Nanobody mutations against a HigB family toxin

A histidine sits on one of this target's strands, a polar ring beside a stretch of hydrophobic side chains. The target is a type II toxin-antitoxin system HigB family toxin from Flavobacteriaceae, possibly a single domain of it, and the binder is a nanobody.

Target sequence: MRLTNKKILEKLKRKNRGNIPLTKAIDQLIKDINDNNWKNQTELNKTRKDADNVHSDGFYFFNINIHRTMILIEFDDNEATAV

Starting nanobody: QVQLVESGGGLVQTGDSLRLSCAASGRTSGIVYIGWFRQAPGKERELVAAIFMKNGSTYYADFAKGRFTISRDNAKNMLYLRMSSLKPEDTAVYYCAALELRRRGGRREFIYYWGQGTQVTVSS

In silico complex, binder last:
């Protein structure tokens, strides 16, 4: 999927450059989003079992180390947005 | 376009309850969610709880589940966070935040609005 607004994730990496588990988890999340074209939540959860859709609006929480980040996923547009 | 003002912070004891309030004003069209973040000294700001505007769904971080309750009064444009069973680890500045989604010509723009924060301190 195309990941937009990833400046939020890149800023978090810069502010935490000494926290390798966090920066690796952010890089892996970006890679997983970019490398996949998920068609629905079922396909998403096969790749990212940590993806937690608690809202019908397409908002997902993903784990980045001990934290969570929110991604808006629009399956029909093949687009993800860091929020 | 949106202004957020938090209140209700203070010094409390372990095990106490506290209710935070957030007054929202200005244009609320295009707001995707409104919620609470917290930031402890030396740590990153983290999402505590949120309400999504389209369907009213709620989200809670794992540390908040079972202890915190987010609610909204639409008539008063108020957002609340009721915190119970407070622990020293809950000590932080708590921020009210709103996320706006704008769409123009197929482009998406996300804008965060932040309050000034309210201090919560939980003593042992």

All structures and binding changes here are computer predictions, not measurements. Residues are numbered sequentially along each chain, without antibody numbering. Each variant mutates the parent sequence, meaning the best nanobody so far, and is compared with it.

1. Q: Binder Leu99, in CDR3, rests against target Val83. What does Leu99→Tyr do?

A: It is predicted to impair binding, and the parent sequence stays. No reliable pose emerges, so one can only infer that the larger ring fits poorly beside the valine.

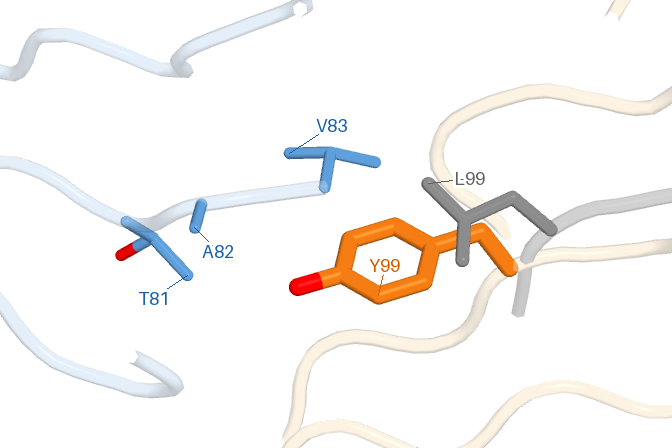
Leu99→Tyr near target Thr81, Ala82 and Val83, with the old side chain gray, the new one orange and target residues blue. Dashes in these pictures mark polar contacts in a single prediction; only those that persist from model to model count as bonds in the text.

2. Q: CDR2 Tyr59 lies against target Val54 and Phe61, while CDR3 Phe110 covers target Leu72, Thr81 and Val83. How does Tyr59→Asn/Phe110→Tyr fare?

A: The pair comes out behind in the prediction and is dropped. Its placement is uncertain. Both mutations add polarity at largely hydrophobic contacts, but their effects cannot be separated here.

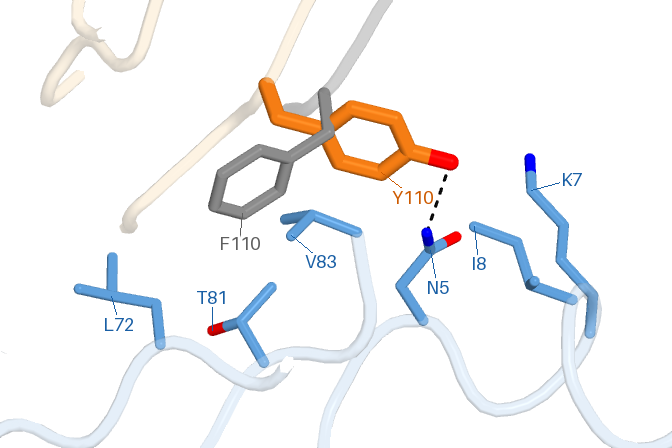
Phe110→Tyr with target Asn5, Leu72, Thr81 and Val83.

3. Q: Tyr33, in CDR1, leans on target Met70. What follows from Tyr33→Arg?

A: It is predicted to impair binding, so tyrosine remains. The model cannot place this variant with confidence; a charged group may be a poor partner for methionine.

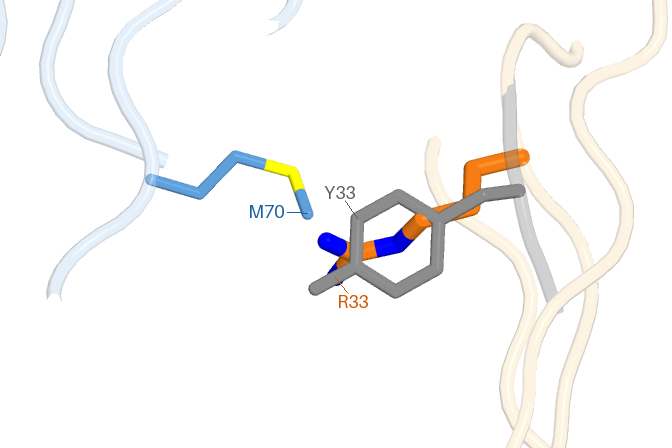
Tyr33→Arg beside target Met70.

4. Q: CDR3 Arg108 packs against and forms salt bridges with target Glu74 and Glu79, and hydrogen-bonds to target Thr81. What about Arg108→Lys?

A: Lysine comes out ahead in the prediction and joins the parent sequence. Both salt bridges survive, although the Thr81 bond and Glu79 packing go. The contacts do not explain the gain.

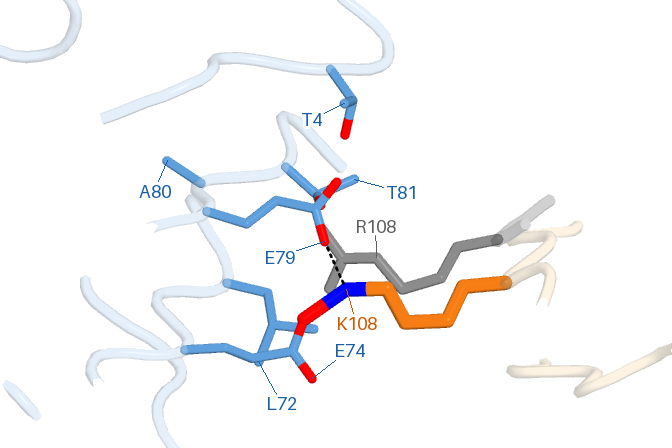
Arg108→Lys with target Glu74, Glu79 and Thr81.

5. Q: Asn55, in CDR2, only grazes target His55 and Ser56. How does Asn55→Asp compare?

A: It is predicted to improve binding and is kept. Aspartate packs against target His55 and hydrogen-bonds to it, plausibly because a carboxylate is a good acceptor for the ring's NH. Binder Tyr59 also gains a bond to target Asp52, while binder Phe52 leaves target Met70.

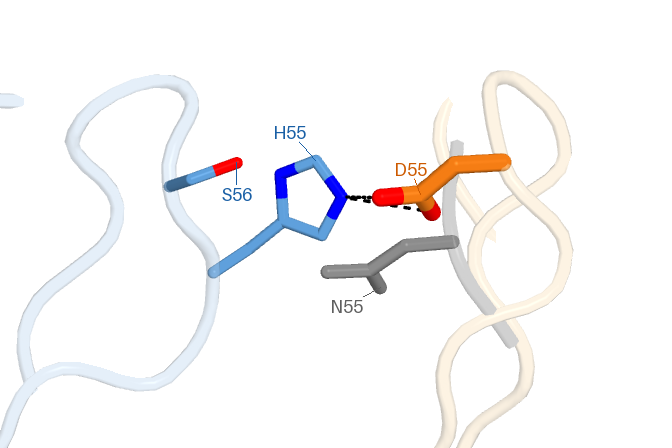
Asn55→Asp next to target His55 and Ser56.

6. Q: Binder Phe110 now touches target Phe59, Leu72, Thr81 and Val83. What does Phe110→Tyr do alone?

A: It comes out behind in the prediction and is discarded. Tyrosine keeps these contacts except Phe59, and binder Lys54 and Lys108 lose some packing. The added hydroxyl may sit awkwardly on this mostly nonpolar surface.

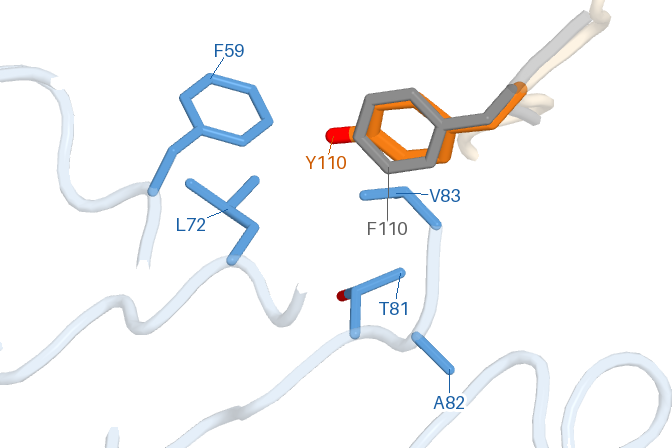
Phe110→Tyr with target Phe59, Leu72, Thr81 and Val83.

7. Q: Binder Lys108 lies along target Leu72 and Glu74 and pairs with the charges of Glu74 and Glu79. What happens with Lys108→Thr?

A: This is predicted to impair binding greatly, so lysine stays. There is no dependable pose, but short, neutral threonine cannot form salt bridges, a likely cause.

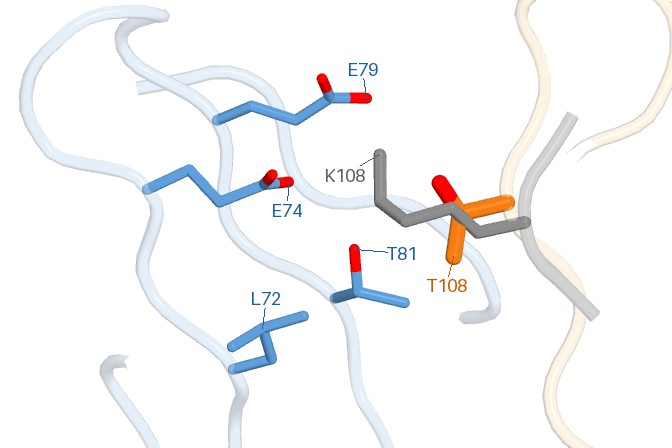
Lys108→Thr near target Leu72, Glu74 and Glu79.

8. Q: Binder Asp55 bonds to target His55. Binder Tyr59 bonds to target Asp52 and Arg68 and covers Val54 and Phe61. How does Asp55→Glu/Tyr59→Thr perform?

A: It comes out far behind in the prediction and is set aside. Glutamate still touches His55 but bonds to target Ser56 instead, and threonine retains only Phe61. Either loss could matter, and new contacts by binder Phe52 and Ser57 apparently fail to compensate.

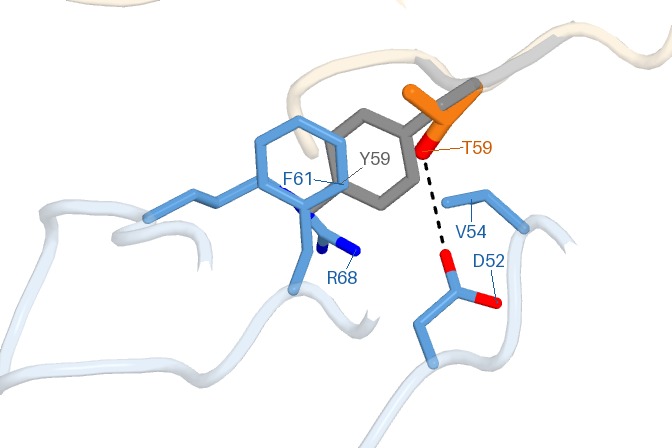
Tyr59→Thr with target Asp52, Val54, Phe61 and Arg68, the old binder overlaid on the new pose.

9. Q: CDR2 Phe52 spans target Val54, His55 and Phe59. What is the effect of Phe52→Ser?

A: Serine is predicted to impair binding severely and is not kept. It bonds to target Asp57, while binder Lys54 loses its salt bridge there and binder Tyr33 picks up new contacts. These rearrangements probably cannot replace the ring's broad packing.

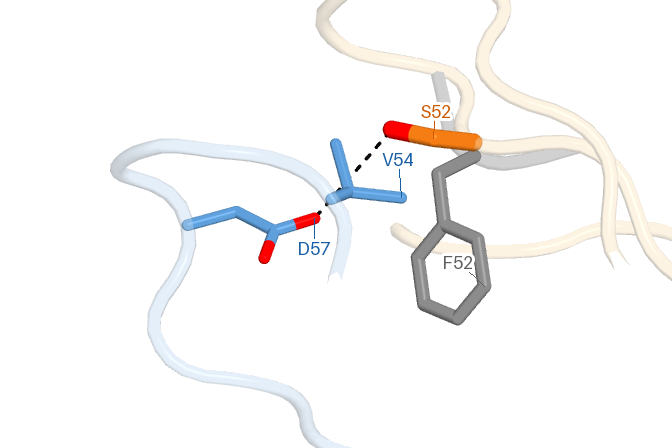
Phe52→Ser with target Val54 and Asp57, the old binder overlaid on the new pose.

10. Q: Binder Phe52 has those same partners, and nearby Ser57 hydrogen-bonds to target His55. What about Phe52→Gln/Ser57→Thr?

A: The variant comes out far behind in the prediction, leaving the parent sequence unchanged. No trustworthy pose results. Losing the ring could account for this, as with serine, but threonine's share is unknown.

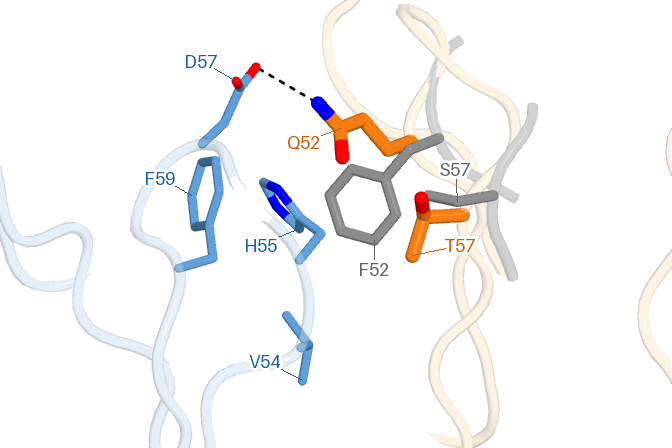
Phe52→Gln/Ser57→Thr near target Val54, His55, Asp57 and Phe59.

11. Q: Tyr59→Gly removes the binder side chain that covers target Val54 and Phe61 and bonds to Asp52 and Arg68. How does it fare?

A: It is predicted to impair binding greatly and is dropped. Glycine hardly reaches Val54 or Phe61, and leaving them uncovered probably outweighs new salt bridges from binder Asp62 to target Arg68 and binder Lys65 to target Asp52.

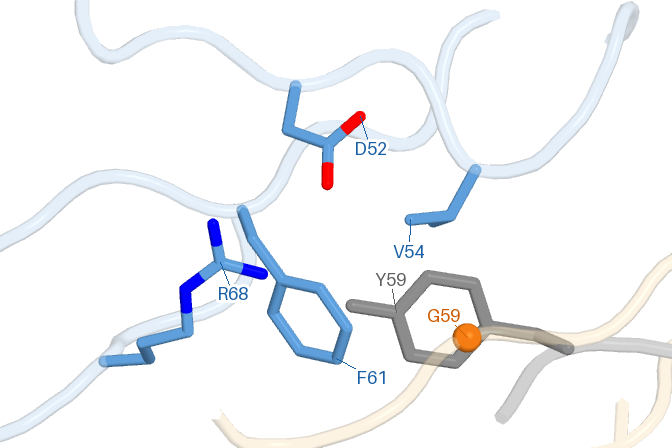
Tyr59→Gly with target Asp52, Val54, Phe61 and Arg68.

12. Q: CDR2 Lys54 rests on target Asp57 and forms a salt bridge with it. What does Lys54→Arg bring?

A: Arginine comes out ahead in the prediction and enters the parent sequence. The contacts are unchanged and offer no explanation, though its broad guanidinium may engage the carboxylate better.

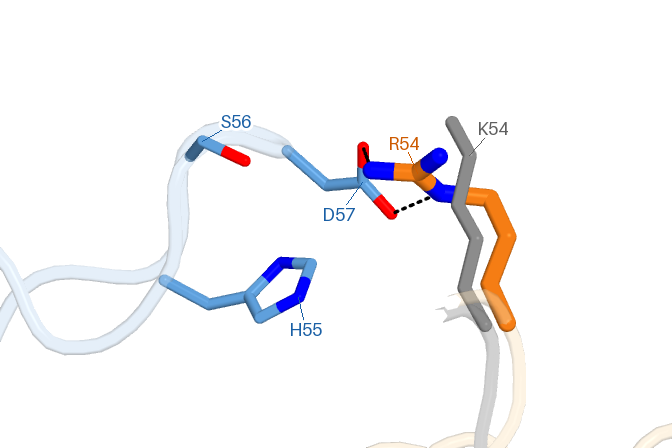
Lys54→Arg beside target His55, Ser56 and Asp57.

13. Q: Binder Asp55 hydrogen-bonds to target His55. What follows from Asp55→Gly?

A: The mutation is predicted to impair binding sharply, so aspartate stays. Glycine makes no lasting contact, and binder Ser57 also loses its His55 bond, although the backbone of binder Arg54 gains one. Aspartate likely helps hold this loop around the histidine.

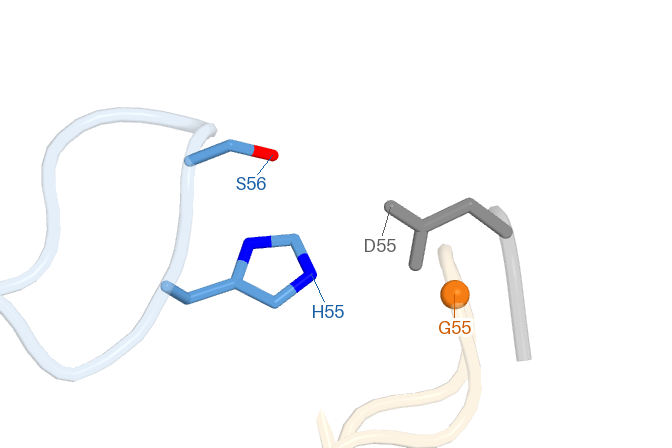
Asp55→Gly near target His55 and Ser56.

14. Q: CDR1 Val32 touches target Phe59, while binder Lys108 touches target Leu72 and pairs with Glu74 and Glu79. How does Val32→Trp/Lys108→Gln compare?

A: It comes out far behind in the prediction and is discarded. Tryptophan still meets Phe59, but glutamine holds no stable contact, and binder Phe110 leaves Phe59. The missing charge is a plausible cause, though tryptophan's bulk may contribute.

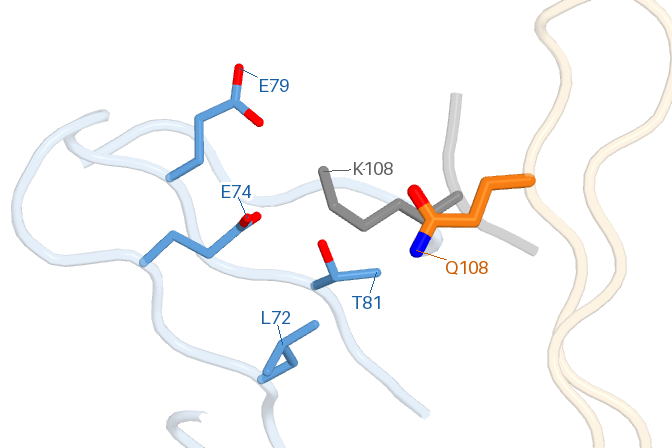
Lys108→Gln with target Leu72, Glu74 and Glu79.

15. Q: Binder Tyr59 contacts target Asp52, Val54, Phe61 and Arg68; binder Phe110 contacts target Phe59, Leu72, Thr81 and Val83. What does Tyr59→Leu/Phe110→Val do?

A: The pair is predicted to improve binding, and both mutations carry forward. Leucine keeps Val54 and Phe61 without the hydrogen bonds, and valine touches target Asn5 and Val83. Binder Glu44 regains target Leu12 and Asn16, Arg54 bonds to target Ser56, and Lys108 loses target Glu79. Compact nonpolar groups may let the nanobody settle better, but this variant cannot divide the credit.

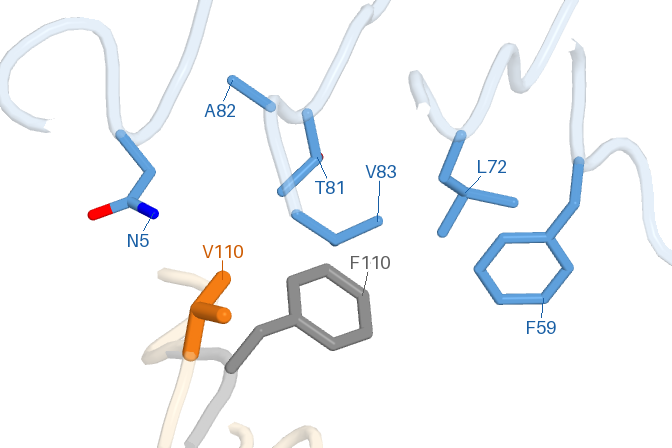
Phe110→Val with target Asn5, Phe59, Leu72, Thr81 and Val83.

16. Q: Binder Leu59 sits on target Val54 and Phe61. With Val110 retained, what does Leu59→Tyr do?

A: Tyrosine comes out behind in the prediction, so leucine stays. The bonds to target Asp52 and Arg68 return, as does the salt bridge from binder Lys108 to target Glu79, so lost contacts are no explanation. Hydrophobic fit may matter more here than hydrogen bonds that compete with water.

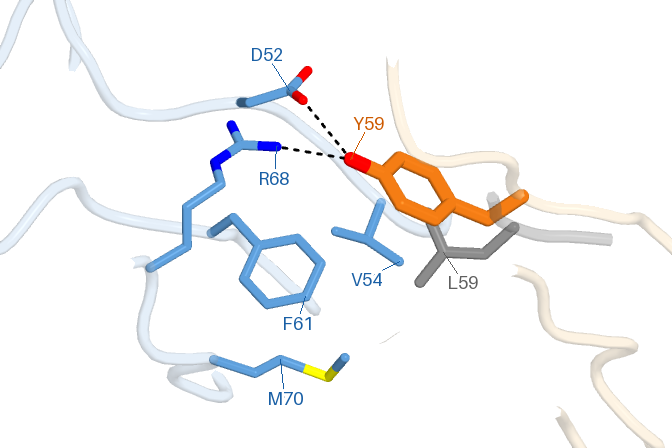
Leu59→Tyr with target Asp52, Val54, Phe61 and Arg68.

The best design is variant 15, carrying Lys54→Arg/Asn55→Asp/Tyr59→Leu/Arg108→Lys/Phe110→Val. It comes out far ahead of the start in the prediction, with a confidently modelled interface.

Final nanobody: QVQLVESGGGLVQTGDSLRLSCAASGRTSGIVYIGWFRQAPGKERELVAAIFMRDGSTLYADFAKGRFTISRDNAKNMLYLRMSSLKPEDTAVYYCAALELRRRGGRKEVIYYWGQGTQVTVSS

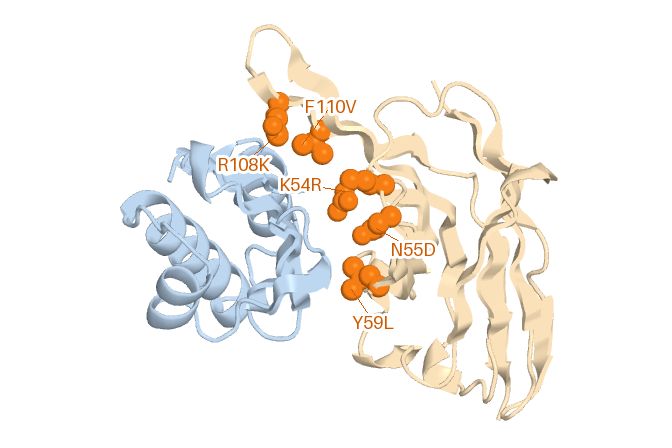
The final complex, with the target pale blue, the binder pale orange and side chains that differ from the start as orange spheres.

Against this target, the predictions favor a CDR2 with Phe52 on target His55 and Phe59, Asp55 bonding to His55, Arg54 paired with target Asp57, and a medium-sized hydrophobic Leu59 over target Val54 and Phe61. In CDR3 they favor a long, positive side chain at 108 facing target Glu74, with lysine ahead of arginine. Nonpolar Leu99 and Val110 cover target Val83, though valine's own contribution is never isolated. CDR1 Tyr33 stays on target Met70, and framework Glu44 and Leu47, both untested, meet target Lys15 and Phe61 respectively.

The predictions argue against losing the ring at binder position 52, glycine at 55 or 59, removing the charge at 108, arginine at 33, and tyrosine at 99 or 110.